Student: The target is a DUF2505 family protein from Labilithrix sp. Which sequences are we starting from?

Tutor: Two chains. The binding outcomes described here are computational predictions, as are the structures; none of them has been measured in an experiment.
Target: MTTFQMKHDIDCTPEKFWELFFDNELQKKIFKDLEFPQWDVLEQKDTDKEIVRIVKAVPKLDAPGPVAKLLGPGFGYTEEGRFDKTSKVYKFVIKPTQLADKLKNEGSVRLEPKGDDKCVRVVDIVAEAKVFGVGGMIEKMTEKSFRDGWAKSAEYFNRVVNAGAPPLHPARS
Starting binder: GSSPSDRDDLAAALVFLLAARMAFPNMDPDIFREFLDEILDAIEENPDAVRKSFKETFKFSPEEFDDVLAFLKSLRR

The two are predicted to dock like this:
């Protein structure tokens, strides 16, 4: 089991970040641009206390023959997330389409204000691989994959925010 | 050992390695190489048991397993 923290500079307020994070049309577009042609909301409940969202994400897979067969059709993951509207903490569980009984990937996201118009996204991750002999290496690679993927998502998010993206979702809530 | 859980664990590690390679092609090559070498070394210790586990878990023929193994070896360099 390994635990680690990531921090990313975000070019908007915490309130704006959460607004865009739960803008599912925007998130679907972001994932598509990051080589995830499928990003589907399987379930969402939005109450006065919390938002619960379950998403299926499937990356583009350009693997030939036997590698594609090994990974299987619809290779990807589900993300089950819960945002507490009081604490402003988002907690999530990532379950891969294969090996879900051997892998534990859980975490939380919170935002720390940085002046009047920016914030820092703080992400805490727990990664565990119950795989005898190689679990520690799986956990190291999981950490690197999270660090690289979430850094790229922050870069992309900031490009959207800095391009003046308000016209991208004309219906505001 | 040679328990079904041990063979299933190696198959799981291989699926994870390939998934990570395909999803994050720009990850740190030293970490990827360390993991790849450990998996290849584990396969070489008992290749027939791993081949049987792939057949049972993924319905792979021996030829399909050998193709995956050749692909893994090509990633070393």
């Amino acid at each position: 089991m390994t635990t680690f923290q990531m921090k990313h500079d975000i070019d908007c307020t915490p309130e704006k970040f959460w607004e865009l994070f739960f803008d599912n049309e925007l998130q679907k577009k972001i994932f598509k641009d990051l080589e995830f042609p499928q990003w589907d909301v399987l379930e969402q409940k939005d109450t006065d206390k919390e938002i619960v969202r379950i998403v299926k994400a499937v990356p583009k897979l350009d693997a030939p023959g036997p590698v594609a067969k090994l990974l299987g059709p619809g290779f990807g993951y589900t993300e089950e997330g819960r945002f507490d509207k009081t604490s402003k903490v988002y907690k999530f569980v990532i379950k891969p389409t294969q090996l879900a009984d051997k892998l534990k990937n859980e975490g939380s996201v919170r935002l720390e204000p940085k002046g009047d118009d920016k914030c820092v996204r703080v992400v805490d991750i727990v990664a565990e691989a119950k795989v005898f002999g190689v679990g520690g290496m799986i956990e190291k690679m999981t950490e690197k994959s999270f660090r690289d993927g979430w850094a790229k998502s922050a870069e992309y998010f900031n490009r959207v925010v800095n391009a003046g993206a308000p016209p991208l979702h004309p219906a505001r809530s | 050992g040679s328990s079904p859980s041990d063979r299933d664990d190696l198959a799981a590690a291989l699926v994870f390695l390939l998934a990570a390679r395909m999803a994050f092609p720009n990850m740190d090559p030293d970490i990827f190489r360390e993991f790849l070498d450990e998996i290849l070394d584990a396969i070489e210790e008992n290749p027939d048991a791993v081949r049987k586990s792939f057949k049972e878990t993924f319905k792979f023929s021996p030829e399909e397993f050998d193709d995956v193994l050749a692909f893994l070896k090509s990633l070393r360099r």

Student: The first design combines p.Ala20Val in helix 1 with p.Phe58His in helix 3. What did the old residues touch, and how does it rank?

Tutor: The starting model settles on no reliable placement, so the old contacts can't be read. The new design ranks far better and becomes the baseline. Now the binder's Val20 meets the target's Met141, and His58 meets Leu70. Val offers more greasy surface than Ala, which may help beside Met141, but the two swaps can't be separated.

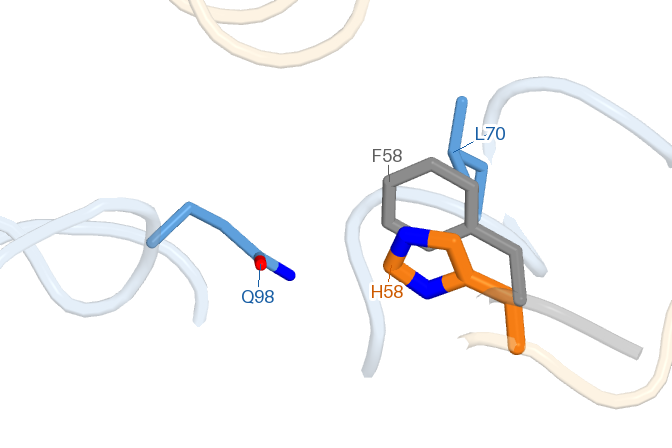
p.Phe58His on the binder, old side chain gray and new one orange, with the target's Leu70 and Gln98 in blue. The close-ups each come from a single predicted structure, whose polar contacts are dashed; only those that persist from model to model count as bonds in the text.

Student: Next is p.Ala12Tyr/p.Ala13Tyr/p.His58Gln/p.Phe71Tyr. In the baseline, helix 1's Ala12 touches the target's Leu99 and Ala13 grazes Val134 and Ile138. His58 sits on Leu70, and helix 4's Phe71 on Pro64 and Val67. What happens?

Tutor: There is a large predicted loss, and the baseline stays. The model no longer commits to a placement, so there are no new contacts to read. Two bulky Tyr side chains where small Ala sat could crowd helix 1, though any of the four may share the blame.

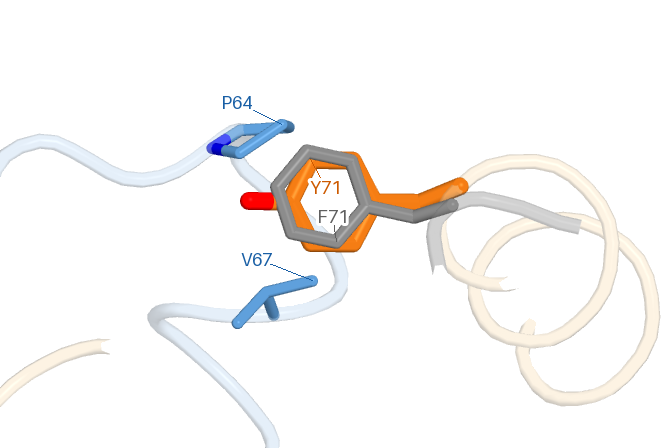
p.Phe71Tyr on the binder, with the target's Pro64 and Val67.

Student: What about p.Phe16Met/p.Met22Trp, both in helix 1? Phe16 touches the target's Leu103, Ile138 and Met141, while Met22 touches Leu61, Ala63 and Leu71.

Tutor: This design ranks worse, so the baseline holds. Met16 keeps Leu103 and picks up Leu99 but gives up Ile138 and Met141. Trp22 keeps Leu61 and Ala63, trades Leu71 for Pro64 and Val67, and the binder's Phe32 lets go of Met141. Losing an aromatic ring at 16 is one plausible cause.

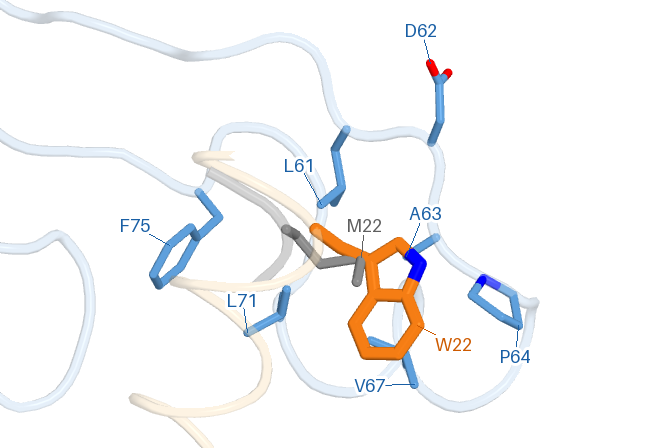
p.Met22Trp on the binder, with the target's Leu61, Asp62, Ala63, Pro64, Val67, Leu71 and Phe75.

Student: Now p.Leu18Glu/p.Phe24Met/p.Val68Ser/p.Phe71Leu. Leu18 in helix 1 lies on the target's Val67, Phe24 in the following loop on Ser145, Val68 in helix 4 on Pro66 and Val67, and Phe71 on Pro64 and Val67. Does it rank higher?

Tutor: No, it is far inferior by the score, and its placement becomes unreliable. The baseline is kept. Glu18 would set a charge against greasy Val67, and Ser68 is more polar than Val, so both probably weaken an oily patch. Their separate shares are unknown.

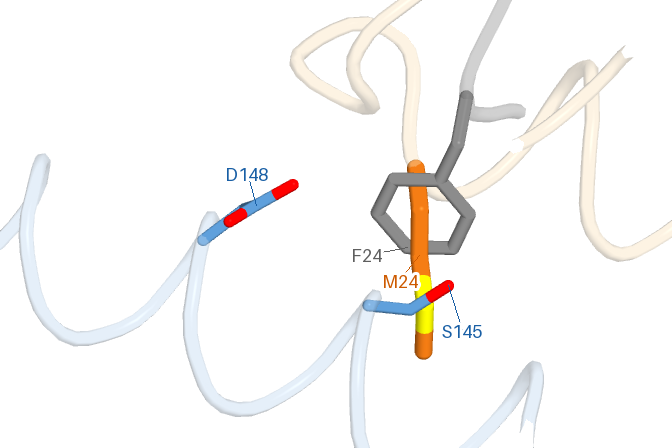
p.Phe24Met on the binder, with the target's Ser145 and Asp148.

Student: Then p.Phe24Leu/p.His58Tyr. Phe24 touches the target's Ser145 and His58 touches Leu70. How does that pair do?

Tutor: Computed binding goes down sharply, and the baseline stands. With no dependable placement, the contacts offer no explanation, and the pair can't be split.

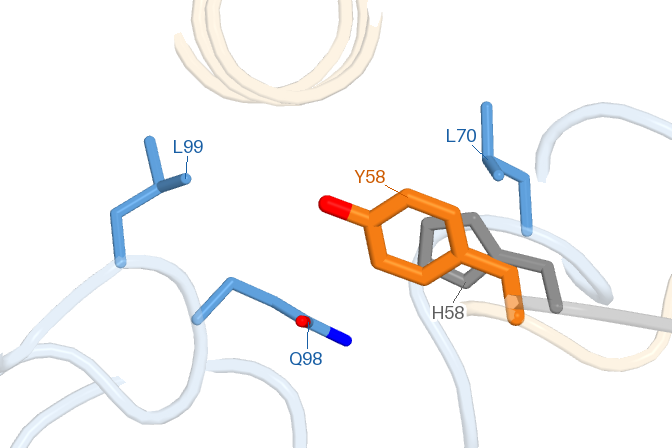
p.His58Tyr on the binder, with the target's Leu70, Gln98 and Leu99.

Student: Suppose p.Phe24Leu is paired instead with p.Asp6Asn, near the start of helix 1, where Asp6 touches the target's Phe132?

Tutor: Predicted binding is reduced, though less drastically, and the baseline remains. Leu24 still reaches Ser145, while Asn6 only grazes Phe132. The binder's Asp28 gains Lys144, but Leu17 loses Met141. The weaker hold on Phe132 and Met141 may outweigh the gain.

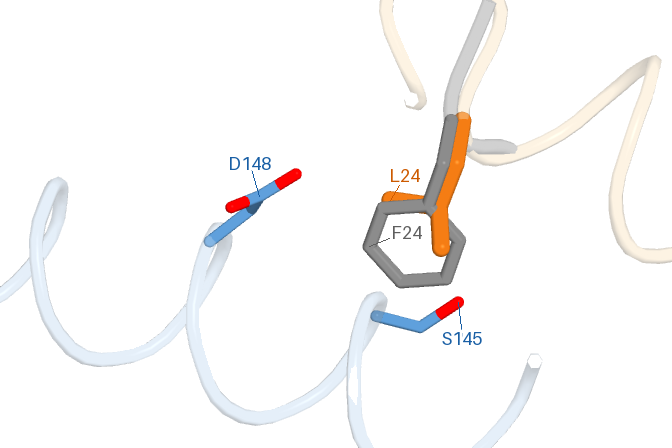
p.Phe24Leu on the binder, with the target's Ser145 and Asp148.

Student: The next design is p.Asp6Gly/p.Ala19Lys/p.Phe35His/p.Glu64Arg. Asp6 touches the target's Phe132, Ala19 in helix 1 touches Phe75, Phe35 in helix 2 touches Met137 and Met141, and Glu64 in helix 4 forms a salt bridge with Lys69. What is the verdict?

Tutor: It ranks far worse, leaving the baseline in place and no clear placement to examine. The plainest suspect is Arg64: it replaces a negative charge with a positive one facing the positive Lys69. The other three swaps could contribute too.

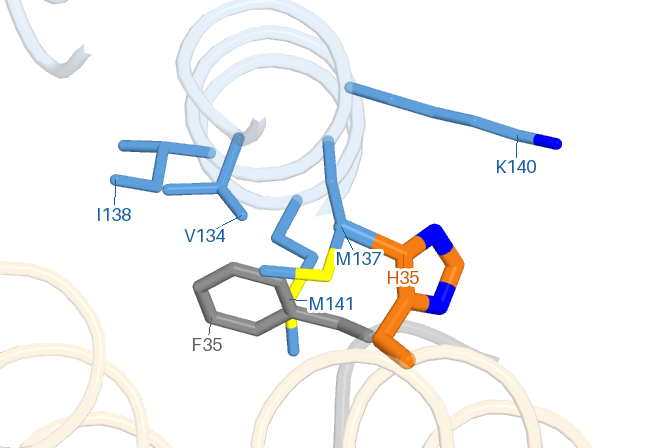
p.Phe35His on the binder, with the target's Val134, Met137, Ile138, Lys140 and Met141.

Student: And p.Asp9Leu/p.Leu14Phe/p.His58Tyr/p.Phe60Tyr? In helix 1, Asp9 pairs its charge with the target's Lys102, touches Val131 and Phe132, and hydrogen-bonds to the backbone of Phe132. Leu14 only brushes Leu70, His58 touches Leu70, and Phe60, in the loop before helix 4, lies on Lys69 and Leu70.

Tutor: Another large predicted loss, with the binding position unsettled, so the baseline carries on. Leu9 can't form the salt bridge with Lys102, which is a likely part of the problem, but not a proven one.

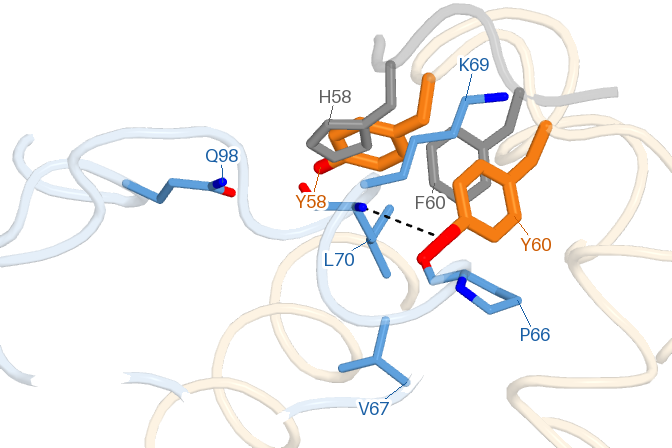
p.Phe60Tyr and p.His58Tyr on the binder, with the target's Pro66, Val67, Lys69, Leu70 and Gln98.

Student: Now p.Met22Ala/p.Phe71Tyr. Met22 touches the target's Leu61, Ala63 and Leu71, and Phe71 touches Pro64 and Val67.

Tutor: Predicted binding is essentially unchanged, so the baseline isn't replaced. Ala22 keeps only Leu61, but its backbone hydrogen-bonds with that of Asp62. Tyr71 holds both of Phe71's contacts. Elsewhere, Val15 loses Gln98 and Leu17 loses Met141. The new backbone bond may offset the lost side-chain contacts.

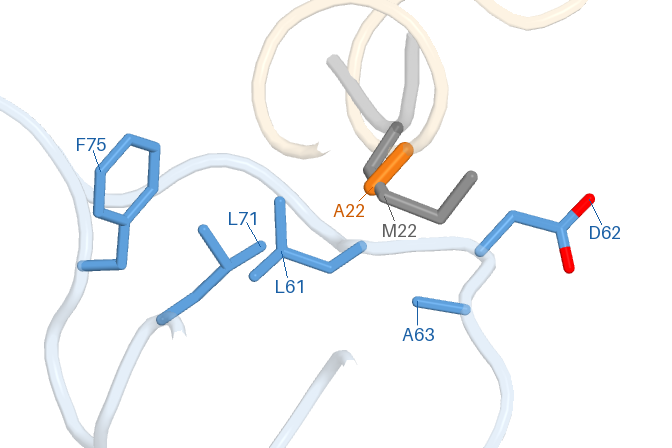
p.Met22Ala on the binder, with the target's Leu61, Asp62, Ala63, Leu71 and Phe75.

Student: What follows from p.Asp6Gln/p.Ile31Leu/p.Glu38Lys/p.Phe71Tyr? Asp6 touches the target's Phe132. In helix 2, Ile31 touches Lys144 and Glu38 touches Met137. Phe71 is on Pro64 and Val67.

Tutor: This one ranks better, and all four swaps enter the baseline. Gln6 and Tyr71 keep their contacts, Leu31 adds Lys140 and Met141, and Lys38 adds Val134. The binder's Asp28 now forms a salt bridge with Lys144, though Phe16 loses Leu103. The broader contact along helix 2 probably helps, but no single swap can claim the gain.

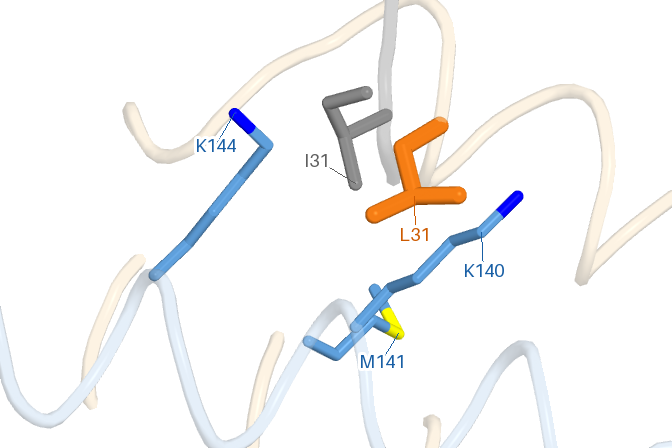
p.Ile31Leu on the binder, with the target's Lys140, Met141 and Lys144.

Student: From there, p.Ala13Gly/p.Leu18Ile/p.Ala23Tyr/p.Phe60Tyr. Ala13 lightly touches the target's Val131, Val134 and Ile138, Leu18 lies on Val67, Ala23 at the end of helix 1 grazes Leu61, and Phe60 touches Lys69 and Leu70.

Tutor: By the score it is inferior, and the baseline stays. Yet many contacts grow: Ile18 adds Leu70 and Leu71, Tyr23 reaches Pro59 and Phe75, and Tyr60 hydrogen-bonds to the backbone of Pro66 and Leu70. Against that, Gly13 grazes only Val131, Leu17 loses Met141 and Leu31 loses Lys144. The contacts don't clearly account for the drop.

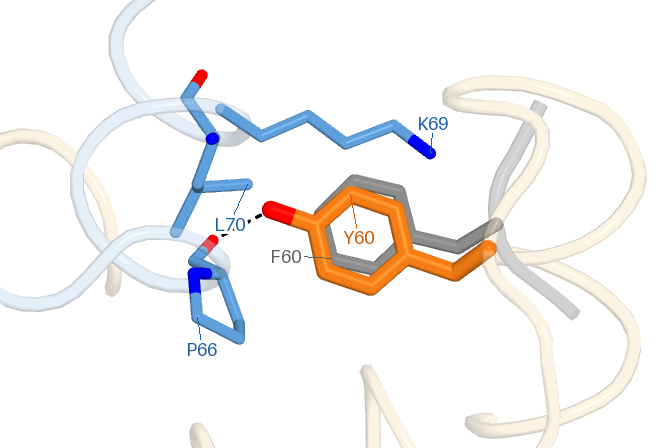
p.Phe60Tyr on the binder, with the target's Pro66, Lys69 and Leu70.

Student: Try p.Ser2Tyr/p.Val15Ile/p.Phe16Trp/p.Met22Ala. Ser2, in the leading loop, has no steady contact. Val15 touches the target's Leu70, Gln98 and Leu99, Phe16 touches Ile138 and Met141, and Met22 touches Leu61, Ala63 and Val67.

Tutor: It ranks far better, and the baseline now carries all four. Tyr2 reaches Phe132, and Trp16 keeps its contacts while adding Gln98 and Leu99. Ile15 keeps Leu70 and Gln98, and Ala22 again has Leu61 plus the backbone bond with Asp62. Asp28 loses its salt bridge but still touches Lys144. The larger aromatic surface at 2 and 16 is a reasonable explanation, though the swaps arrive together.

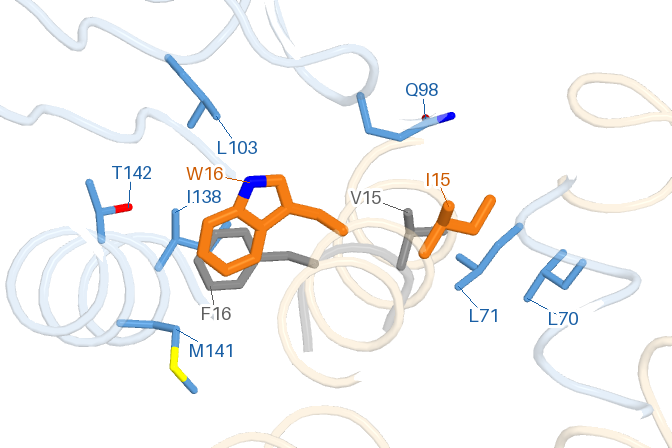
p.Phe16Trp and p.Val15Ile on the binder, with the target's Leu70, Leu71, Gln98, Leu103, Ile138, Met141 and Thr142.

Student: Next, p.Gln6Tyr/p.Asp9Ile/p.Ala19Phe/p.Phe60Asp. Gln6 touches the target's Phe132, Asp9 still has its salt bridge with Lys102, Ala19 touches Leu71 and Phe75, and Phe60 touches Lys69 and Leu70.

Tutor: Computed binding goes down by a wide margin, and no trustworthy placement survives. The baseline holds. Ile9, like Leu9 before it, has no charge to offer Lys102, which probably hurts, but three other swaps muddy the picture.

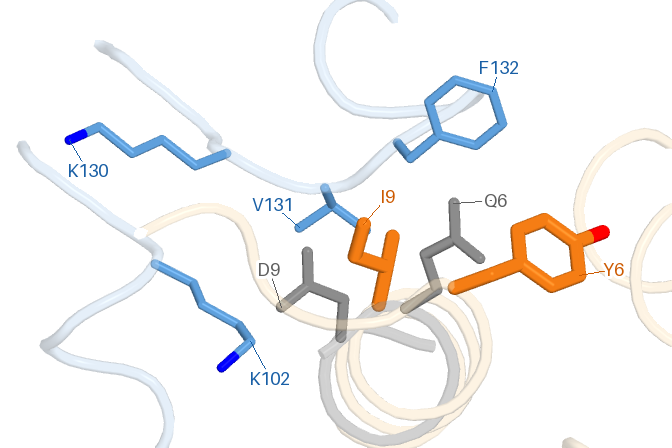
p.Asp9Ile and p.Gln6Tyr on the binder, with the target's Lys102, Lys130, Val131 and Phe132.

Student: How about p.Met27Phe/p.Asp28Glu/p.Lys38Thr/p.Glu64Arg? Met27, in the loop before helix 2, touches the target's Met141, Lys144 and Ser145. Asp28 touches Lys144, Lys38 touches Val134 and Met137, and Glu64 has its salt bridge with Lys69.

Tutor: The score puts it below the baseline, which stays. Phe27 and Glu28 keep their contacts, but Thr38 loses Val134, and Arg64 only skims Lys69 and Leu70. Like charges at 64 and Lys69 are the likeliest trouble, as when Arg64 appeared before.

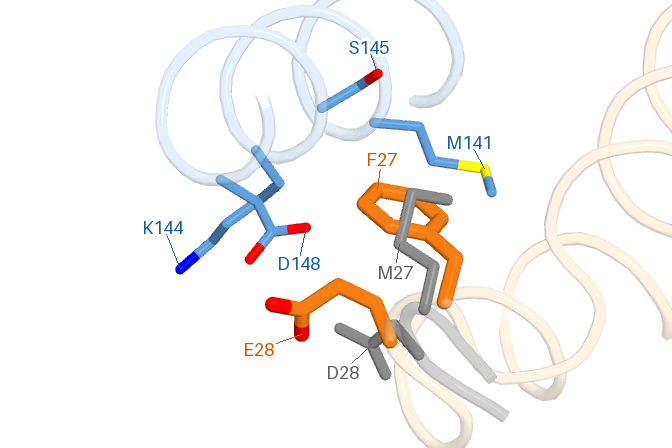
p.Met27Phe and p.Asp28Glu on the binder, with the target's Met141, Lys144, Ser145 and Asp148.

Student: Then p.Asp9Tyr/p.Leu17Ala/p.Leu18Met/p.Glu34Lys. Asp9 pairs with the target's Lys102, Leu17 touches Met141, Leu18 touches Val67, and Glu34 in helix 2 touches Met137.

Tutor: That is a severe predicted loss, with no settled placement, and the baseline is retained. Tyr9 gives up the negative charge facing Lys102, and Ala17 offers less greasy surface to Met141. Either could matter, and the design can't say which.

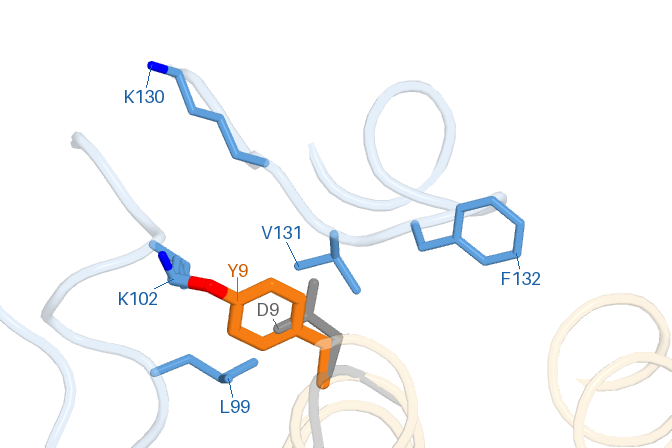
p.Asp9Tyr on the binder, with the target's Leu99, Lys102, Lys130, Val131 and Phe132.

Student: Consider p.Tyr2Arg/p.Leu31Met/p.Ile39Thr/p.Phe60Tyr. Tyr2 touches the target's Phe132, Leu31 touches Lys140 and Met141, Ile39 in helix 2 touches Val134, and Phe60 touches Lys69 and Leu70.

Tutor: It ranks much worse, so the baseline remains. Met31 keeps both contacts, and Tyr60 gains hydrogen bonds to Gln98 and to the backbone of Leu70. Arg2 and Thr39, however, have no steady contact. Replacing an aromatic and a greasy residue with polar ones probably costs more than the new bonds return.

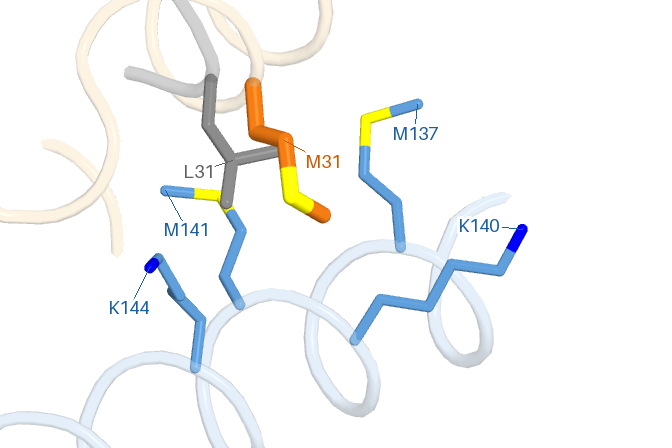
p.Leu31Met on the binder, with the target's Met137, Lys140, Met141 and Lys144.

Student: And p.Gln6Glu/p.Leu14Ile/p.Trp16Tyr/p.Ala23Thr? Gln6 touches the target's Phe132, Leu14 has no steady contact, Trp16 touches Gln98, Leu99, Ile138 and Met141, and Ala23 touches Pro59.

Tutor: A predicted loss, and the baseline stays. Tyr16 gains Leu103 and hydrogen bonds to Thr142 and the backbone of Ile138, but gives up Gln98 and Leu99. Glu6 only grazes Phe132, and Tyr2 and Leu10 let go of it. Ile14 still has no steady contact, and Thr23 keeps Pro59. The smaller ring at 16 may be part of the cost.

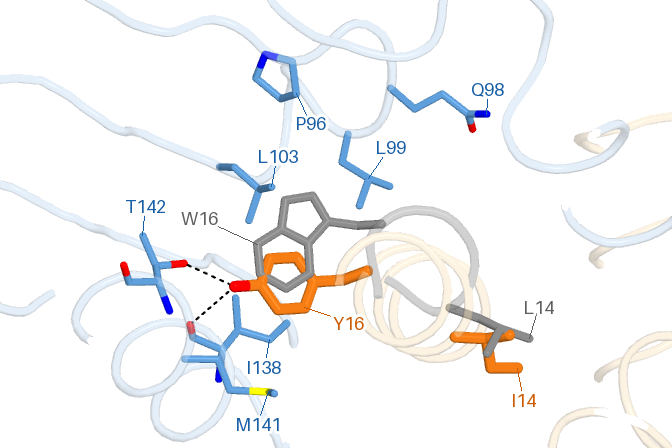
p.Trp16Tyr and p.Leu14Ile on the binder, with the target's Pro96, Gln98, Leu99, Leu103, Ile138, Met141 and Thr142.

Student: What of p.Ala19Leu/p.Ala22Tyr/p.Asp28Ala/p.Phe35Trp? Ala19 touches the target's Leu71 and Phe75, Ala22 has Leu61 and the backbone bond with Asp62, Asp28 touches Lys144, and Phe35 touches Val134, Met137, Ile138 and Met141.

Tutor: It is far inferior by the score, and the baseline stays. Leu19 loses Leu71, and Tyr22 reaches Ala63, Pro64 and Val67 but loses Leu61 and the backbone bond. Ala28 has no steady contact, and Trp35 drops Val134. Added bulk at 19 and 22 probably disturbs a close fit, though the loss of Asp28's charge near Lys144 may also count.

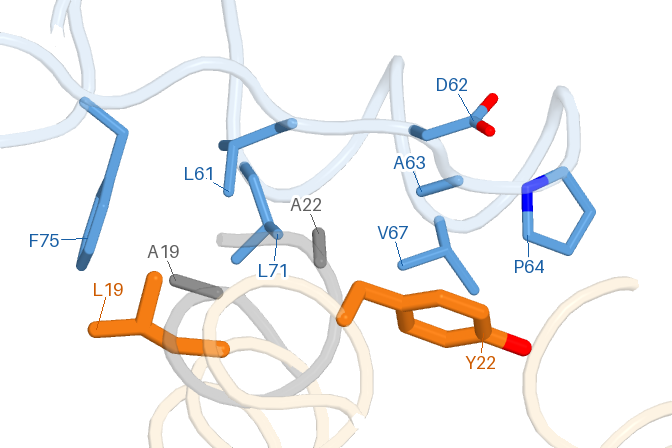
p.Ala22Tyr and p.Ala19Leu on the binder, with the target's Leu61, Asp62, Ala63, Pro64, Val67, Leu71 and Phe75.

Student: So which design ends up on top?

Tutor: The baseline that took in p.Ser2Tyr/p.Val15Ile/p.Phe16Trp/p.Met22Ala, on top of the earlier gains. It ranks far better than the start.
Best design: GYSPSQRDDLAAALIWLLAVRAAFPNMDPDLFREFLDKILDAIEENPDAVRKSFKETHKFSPEEFDDVLAYLKSLRR

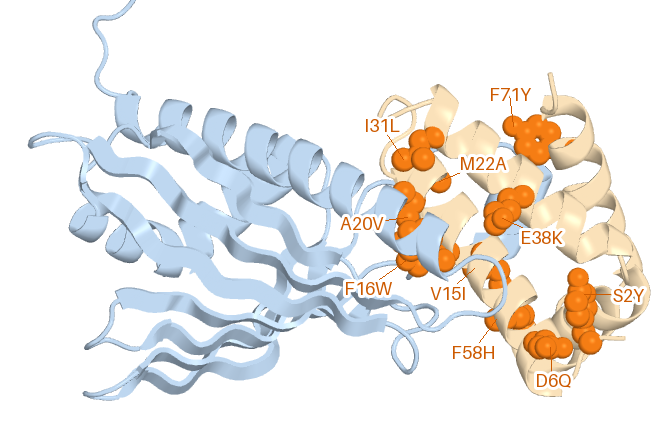
The whole final complex, target pale blue and binder pale orange, with side chains that differ from the start as orange spheres.

Student: What does this target want from a binder?

Tutor: The predictions favor greasy surface on helix 1 and helix 2, with acids opposite the target's lysines. At 16, Trp is favored over Phe, Met or Tyr, facing the target's Leu99, Ile138 and Met141. Leu17, Leu18, Leu31, Phe35 and Ile39 supply more oily surface, and polar or charged replacements at 18, 35 and 39 appear only in designs that fall far behind. An aromatic at 2 suits Phe132.

The acids that matter are Asp9 for Lys102, Glu64 for Lys69 and, less certainly, Asp28 for Lys144. Every design that replaces Asp9 ranks far worse, and both with Arg64 lose ground.

Small residues look best at 19 and 22, where bulkier ones never appear in a design that improves on an Ala already there. Tyr is tolerated at 71. Phe60 is best left alone, since its replacements appear only in losing designs, even when Tyr adds hydrogen bonds. More contacts don't guarantee a better rank.

Because swaps are always tested in groups, these are leanings, not proofs, and whether the design truly binds remains unknown.